# Side-chain preferences at a nanobody interface with a gamma-butyrobetaine hydroxylase-like domain

The target, a gamma-butyrobetaine hydroxylase-like N-terminal domain-containing protein from Planctomycetia, has the sequence: MTPADIQADRPNRTLKIEWSDGQTGSVDFWSLRVSCRCARCISEHTDERILNPDDVPRDVSIDSMELVGGYAIKIRWTDGHDTGLYTWEHLREATIAG

The starting binder, a nanobody (VHH) of 122 residues, has the sequence: QVQLVESGGGLVQPGGSLRLSCAASGRTSRRRFIAYHAWFRQAPGQGLEAVATINNLDGNTYYADSVKGRFTISRDNSKNTLYLQMNSLRAEDTAVYYCAAQDFTRDGFNYWGQGTLVTVSS

Here is the predicted structure of the unmutated complex.
Amino acid sequence: MTPADIQADRPNRTLKIEWSDGQTGSVDFWSLRVSCRCARCISEHTDERILNPDDVPRDVSIDSMELVGGYAIKIRWTDGHDTGLYTWEHLREATIAG
Amino acid sequence: QVQLVESGGGLVQPGGSLRLSCAASGRTSRRRFIAYHAWFRQAPGQGLEAVATINNLDGNTYYADSVKGRFTISRDNSKNTLYLQMNSLRAEDTAVYYCAAQDFTRDGFNYWGQGTLVTVSS
Repeated sequence: MTPADIQADRPNRTLKIEWSDGQTGSVDFWSLRVSCRCARCISEHTDERILNPDDVPRDVSIDSMELVGGYAIKIRWTDGHDTGLYTWEHLREATIAG
Repeated sequence: QVQLVESGGGLVQPGGSLRLSCAASGRTSRRRFIAYHAWFRQAPGQGLEAVATINNLDGNTYYADSVKGRFTISRDNSKNTLYLQMNSLRAEDTAVYYCAAQDFTRDGFNYWGQGTLVTVSS
């Protein structure tokens, strides 16, 4: 399942995605940011979250996004975090499961 | 699928202005598949140069250093049209200008126009 459209709605602090199956969904920036799965946020050894969600500002926003390899986006966050790779599977779980 | 057609090229004197247009058509061209829109150019005997890019995911734009402050990329979603406003044109801006787009499934620009020639000469 791939995106047909991805939009950062900065005024509402949500990421909105239309999917190739016609479904639409959204996730707020803070929730997406705290769900980061990179090695700075999740222990490679234990799969335990290293990131303390309380250290992420509630008003965190997206500085930029770039497409990676046709399977993910890389997000630079306003708190300086730029190591997060968000696959279509991750984004689908974040935007549709709600 | 997506067809891109450029227009607005021509002969202009140094210091002049031109506005290039790129009409996109096809059943998925409006809001589907397109992660990036861009203008590229190729001068005689030169390689292909990325001039300006719109990232549709975050709304950010990017410009080659050679055109910053002189060129502006923009898009009109209601007309499904990409623009390049070129001001303060110089002889070195002479090139064939191509409209390009990249969908979410590709690693690289996969839709290209036929090109429009811009000649800057007195």

The site consists mainly of two stretches of target strand, Ala4 to Ala8 and Asp63 to Leu67, and their surroundings. In the binder's CDR1, Arg31 forms a salt bridge with target Glu18, while Ala35 and Tyr36 lie against target Leu67. CDR2 spans both stretches through Asn55, Leu57, Asp58 and Asn60. In CDR3, Phe104 covers target Pro3 to Ile6, and Asp107 rests on target Gly69.

Residues are numbered sequentially along each chain, without an antibody numbering scheme. All structures and binding effects described here are computed, and none has been measured. Each mutant is built on and compared with the baseline, the best design up to that point.

## CDR3 and CDR2 along the target strands

Within the binder, the D103F mutation leaves predicted affinity for the target essentially unaltered. Both aspartate and phenylalanine at this CDR3 position only graze target Leu67, so the ring probably finds little surface to bury. Binder Thr105 gains a contact with target Thr2, to no evident benefit, and the starting design remains the baseline.

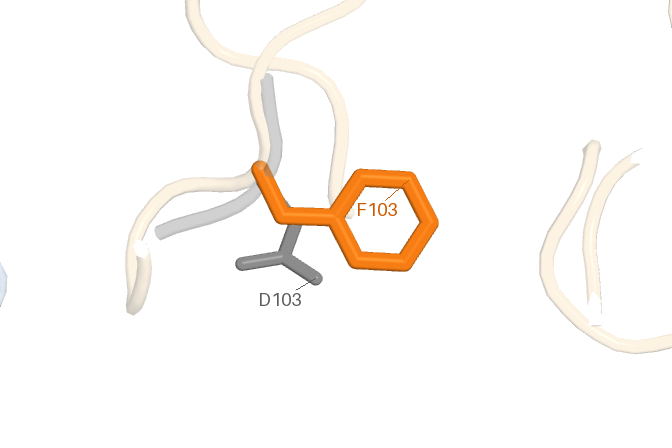
D103F is shown with the old side chain in gray and the new one in orange; target residues, blue in the close-ups, are here too distant to be drawn. Each close-up shows one of several predicted models, with close polar atoms joined by dashes; the text counts only contacts that most of the models share.

With N55E+D107E in place, the binder is predicted to underperform the baseline by a wide margin. In the baseline, binder Asn55 hydrogen-bonds to the backbone of target Met65 and binder Asp107 meets target Gly69, but the mutant cannot be placed reliably on the target. Glutamate is longer than asparagine and lacks its amide donor, which could break the bond to Met65, although this pair alone cannot assign the loss. Neither mutation is kept.

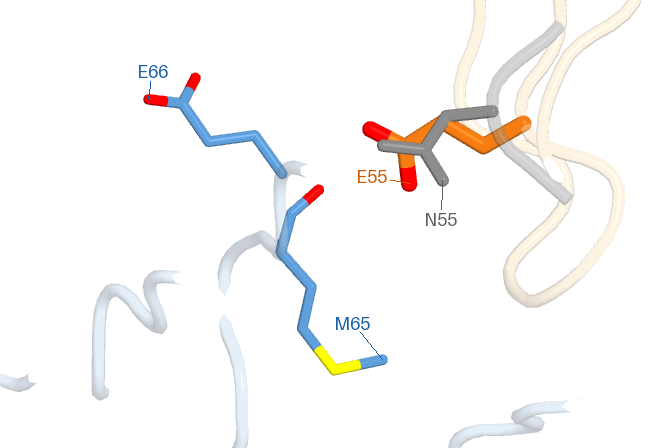
N55E is shown near target Met65 and Glu66, with the mutant laid onto the baseline pose.

As a variant of the baseline, D58S is expected to be a far weaker binder. Binder Asp58 lies against target Ser64 and hydrogen-bonds to target Arg10 through its backbone and to the target Met65 backbone through its side chain. With serine, no dependable binding mode emerges. The shorter, uncharged side chain may be unable to sustain this polar network, and Asp58 stays.

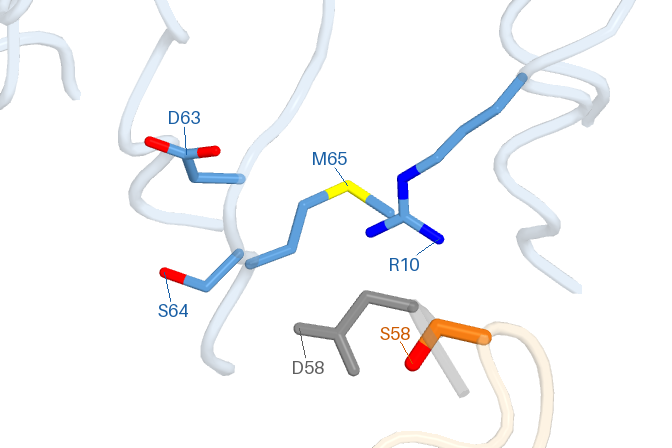
D58S is overlaid on the baseline pose among target Arg10, Asp63, Ser64 and Met65.

The double mutation L57V+F104D makes the binder's modelled hold on the target much looser. Binder Leu57 ordinarily sits against target Ile6 and Met65, and binder Phe104 against target Pro3, Ala4, Asp5 and Ile6, whereas the mutant's position is uncertain. Valine shortens one hydrophobic side chain, and aspartate replaces the other with a negative charge near target Asp5. Either could be responsible, and both are discarded.

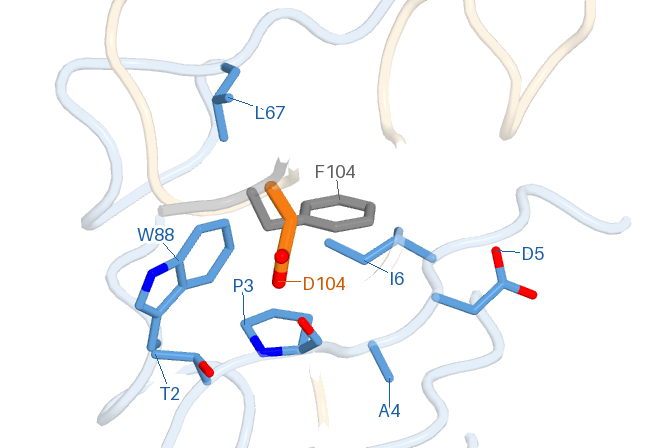
F104D is overlaid on the baseline pose beside target Thr2 to Ile6, Leu67 and Trp88.

The Y62W mutation does not appreciably alter the binder's computed affinity. Tyr62, in CDR2, only brushes target Ser64, and tryptophan makes no persistent contact with the target. The position seems too peripheral for a larger ring to matter, and the baseline is unchanged.

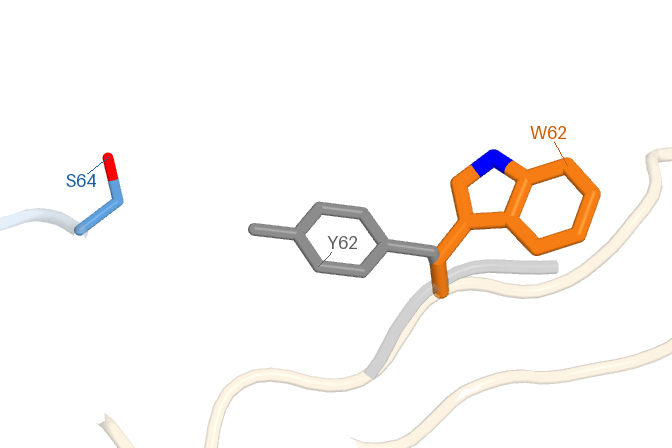
Y62W is shown beside target Ser64.

## The hydrophobic patch around target Met65 and the adjoining CDR1

With L57M in place, the binder is predicted to outperform the baseline. Methionine preserves leucine's contacts with target Ile6 and Met65, along with the main-chain hydrogen bond to target Ala8, and also reaches target Ile73. Its long, flexible, unbranched side chain plausibly extends further into this hydrophobic patch. L57M is carried forward into the new baseline.

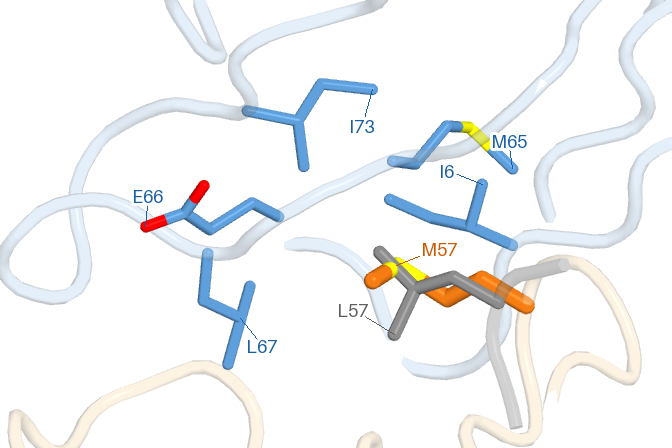
L57M is shown among target Ile6, Met65, Glu66, Leu67 and Ile73.

Built on this baseline, Y36M is modelled as an about equally effective binder. Binder Tyr36 leans on target Leu67 and hydrogen-bonds to its backbone, whereas methionine has no lasting contact. The tyrosine's interactions thus appear to contribute little overall, perhaps because water can satisfy the same backbone group. The mutation is not adopted.

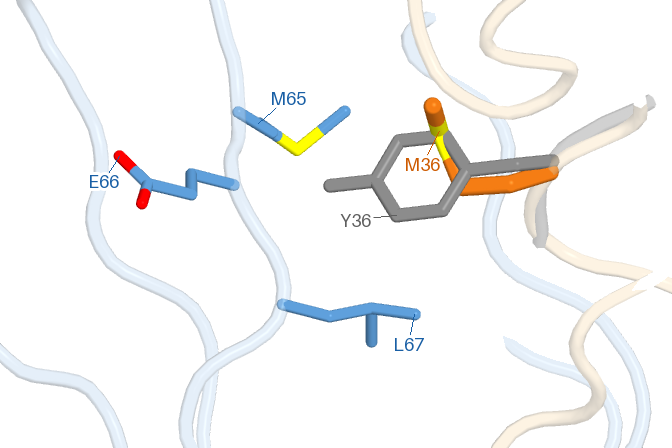
Y36M is shown next to target Met65, Glu66 and Leu67.

The predicted effect of Y36K+M57F is a looser hold on the target. Binder Lys36 gives up the tyrosine's interactions with target Leu67, while binder Phe57 retains the methionine's contacts and adds Leu67. A rigid ring may fit the patch less comfortably, or a charge may be unwelcome near the leucine. The two effects cannot be separated, and the baseline stands.

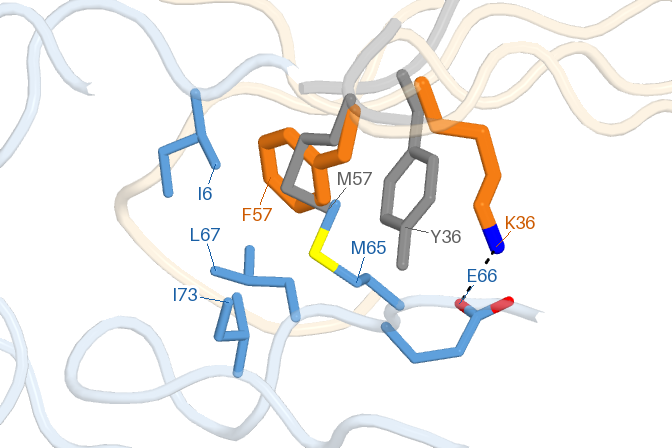
Y36K+M57F is shown with target Ile6, Met65, Glu66, Leu67 and Ile73.

Within CDR1, the R32Y mutation sharply decreases predicted affinity. Binder Arg32 makes only marginal contact with target Ala4, yet the tyrosine mutant has no well-defined placement on the target. The contacts do not explain so large a loss, though the arginine's charge or its influence on loop shape may matter. Arg32 is retained.

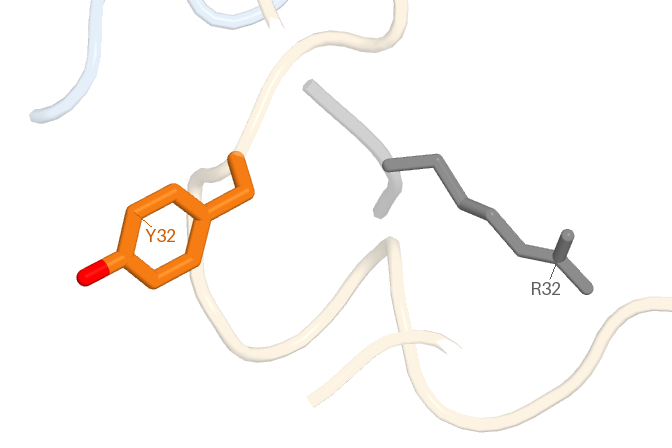
R32Y is laid onto the baseline pose, with no target residue near enough to be drawn.

Carrying M57D, the binder is expected to fall far short of the baseline. Binder Met57 nestles among target Ile6, Met65 and Ile73, and the aspartate mutant yields no trustworthy complex. Burying a carboxylate among these nonpolar side chains would strip it of water without offering a compensating partner, a likely reason for the loss. Methionine stays.

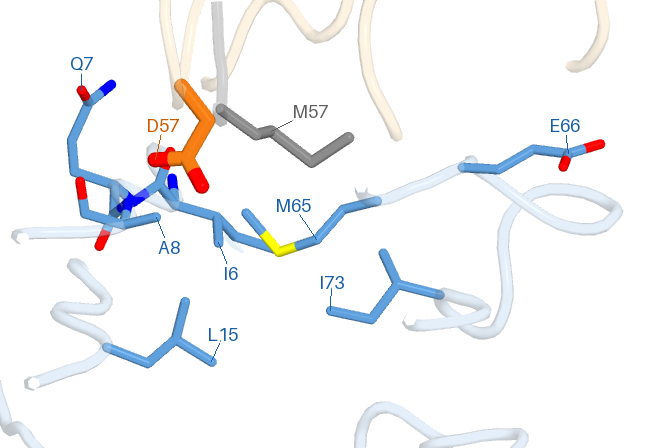
M57D is overlaid on the baseline pose, with target residues including Ile6, Ala8, Leu15, Met65 and Ile73.

The F33L+M57L mutant is predicted to be a much weaker binder than the baseline. Binder Leu57 touches target Leu67 in place of Ile73. Where binder Phe33 rests on target Ala4 alone, Leu33 spreads over target Pro3 to Ile6 and Trp88. Meanwhile, binder Phe104 loses target Pro3 and Ala4 and picks up Gly70, and binder Tyr36 no longer packs against target Leu67. Leu33 may therefore gain its contacts at the expense of Phe104. The pair is rejected.

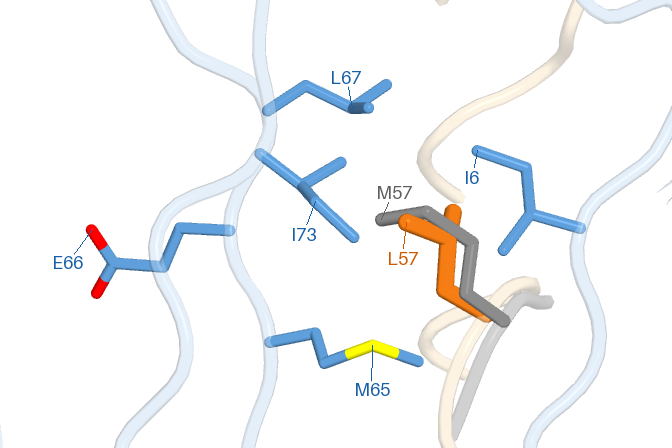
The M57L component of F33L+M57L is shown among target Ile6, Met65, Glu66, Leu67 and Ile73.

## The rim of the site and the surface of target Leu67

The D103S mutation tightens the binder's computed hold on the target. Serine, like aspartate, scarcely meets target Leu67, so the contacts offer no explanation. Charge removal alone seems insufficient, since phenylalanine brings no gain here in the starting design, but a small, neutral, polar residue may suit the conformation of CDR3. D103S joins L57M in the baseline.

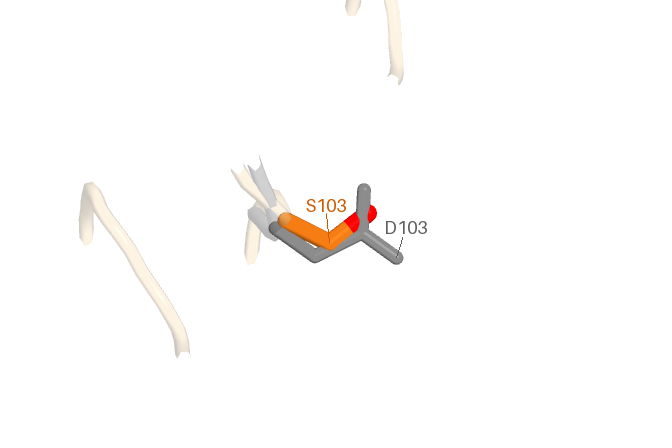
D103S is shown alone, as no target residue lies close enough to be drawn.

Within the binder, H37E+N56H increases predicted affinity. Neither histidine nor glutamate at position 37 contacts the target consistently, and position 56 hydrogen-bonds to target Gln7 through its backbone both before and after. The new contacts arise elsewhere, as binder Phe33 reaches target Ser20 and binder Phe104 reaches target Trp88. This suggests an indirect effect on how the loops settle, which cannot be credited to either mutation alone. Both enter the baseline.

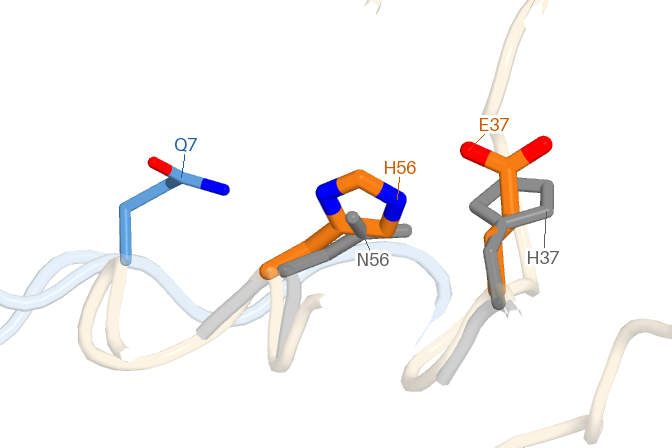
H37E+N56H is shown with target Gln7.

With A35M in place, the binder greatly underperforms this baseline in the predictions. Both alanine and methionine touch target Leu67, but binder Met57, which in this baseline also reaches target Glu66 and Leu67, loses those contacts. New packing between binder Arg32 and target Glu18 does not compensate. The bulkier residue probably crowds a surface shared by CDR1 and CDR2, and Ala35 is kept.

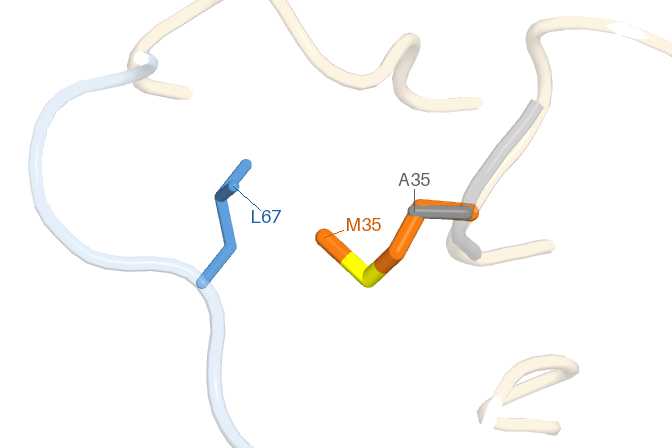
A35M is shown against target Leu67.

## Binder position 57 and the flanking loops

As a variant of the baseline, the reversion M57L is expected to be a weaker binder. Leucine maintains contact with target Ile6, Met65 and Ile73 and the main-chain bond to Ala8, but loses target Glu66 and Leu67, while binder Asp58 gains packing against target Met65. Since leucine reaches Ile73 here, methionine's advantage seems to lie in its fit across the patch more than in any one contact. Met57 remains.

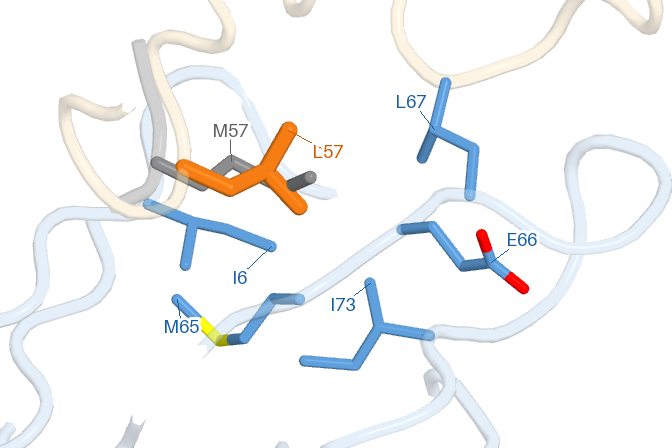
M57L is shown with target Ile6, Met65, Glu66, Leu67 and Ile73.

Applied to the present baseline, F33L+M57L makes the modelled hold far looser. Binder Leu33 keeps its packing and main-chain bond with target Ala4 but loses Ser20, and binder Leu57 loses target Glu66. Also lost are the salt bridge from binder Arg31 to target Asp5 and the contacts of binder Arg32 and Phe104 with target Ala4 and Trp88, respectively. Because M57L alone costs less, F33L appears to add its own penalty, perhaps because the aromatic ring organizes its neighbours. Neither mutation is kept.

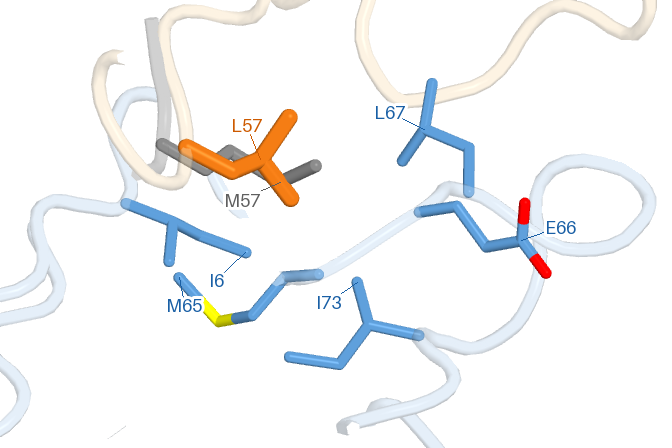
M57L, from the F33L+M57L mutant, is shown beside target Ile6, Met65, Glu66, Leu67 and Ile73.

The D107E mutation leaves the binder's predicted affinity about the same. Either acidic side chain rests on target Gly69, so this loop contact apparently tolerates the extra length, and the baseline keeps aspartate. The result points to N55E as the likelier cause of the loss in N55E+D107E, although the two mutants have different backgrounds.

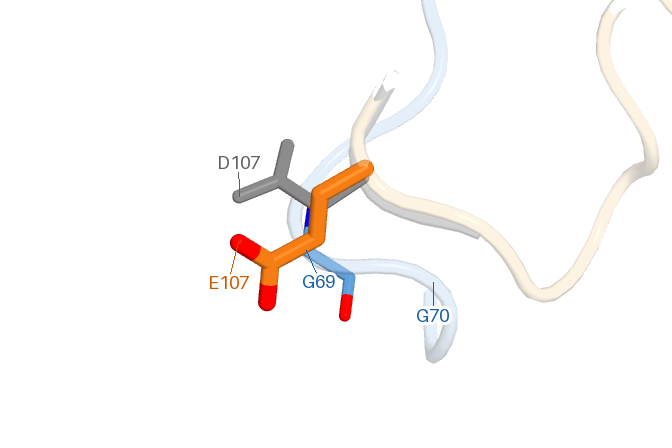
D107E is shown beside target Gly69 and Gly70.

With M57L+R106S in place, the binder is computed to underperform the baseline. Binder Leu57 again loses target Glu66 and Leu67. Binder Arg106 only skims target Leu67 and Gly70, and serine retains just the faint contact with Gly70. The outcome resembles that of M57L alone, suggesting that R106S has little effect, and neither is adopted.

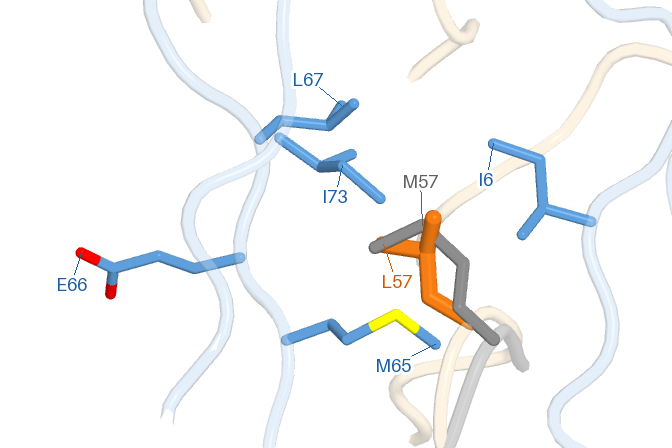
The M57L component of M57L+R106S is shown among target Ile6, Met65, Glu66, Leu67 and Ile73.

## The interface as a whole

The best design of the series carries H37E+N56H+L57M+D103S. It is predicted to bind far better than the starting design, through a confidently modelled interface, and has the sequence: QVQLVESGGGLVQPGGSLRLSCAASGRTSRRRFIAYEAWFRQAPGQGLEAVATINHMDGNTYYADSVKGRFTISRDNSKNTLYLQMNSLRAEDTAVYYCAAQSFTRDGFNYWGQGTLVTVSS

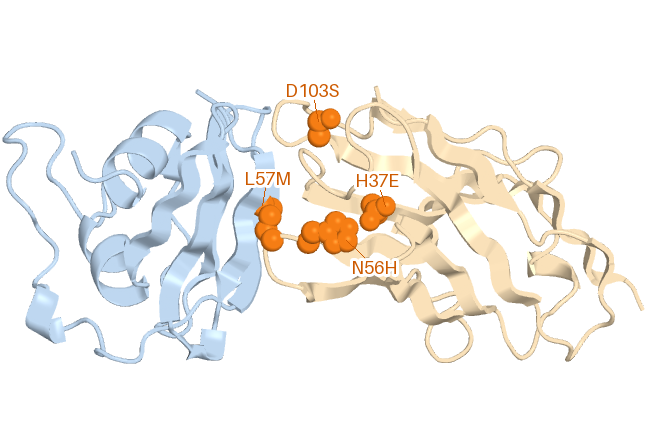
The whole complex is shown with the target in pale blue, the binder in pale orange and the side chains that differ from the start as orange spheres.

The predictions favor a binder that combines hydrophobic packing with hydrogen bonds to the target's backbone. At binder position 57 they prefer methionine, which spans target Ile6, Met65, Glu66, Leu67 and Ile73; leucine does less well and aspartate far worse. Beside it, they favor keeping the short polar side chains of Asp58 and probably Asn55, which bond to the backbone of target Met65. Near the target's N terminus, they support aromatic rings at binder position 33 and, less certainly, 104, which is mutated only as part of a pair. Arginine is preferred to tyrosine at position 32, and in the best design binder Arg31 and Arg32 pair with target Asp5 and Glu18, respectively.

Around this core, the predictions favor serine at binder position 103 and the combination of Glu37 with His56, although none adds a direct contact. Binder positions 36, 62 and 107 tolerate the single mutations tried, without gain. The changes to avoid are a negative charge in the hydrophobic patch, added bulk at Ala35, and trimming of the side chains at binder positions 33 and 58.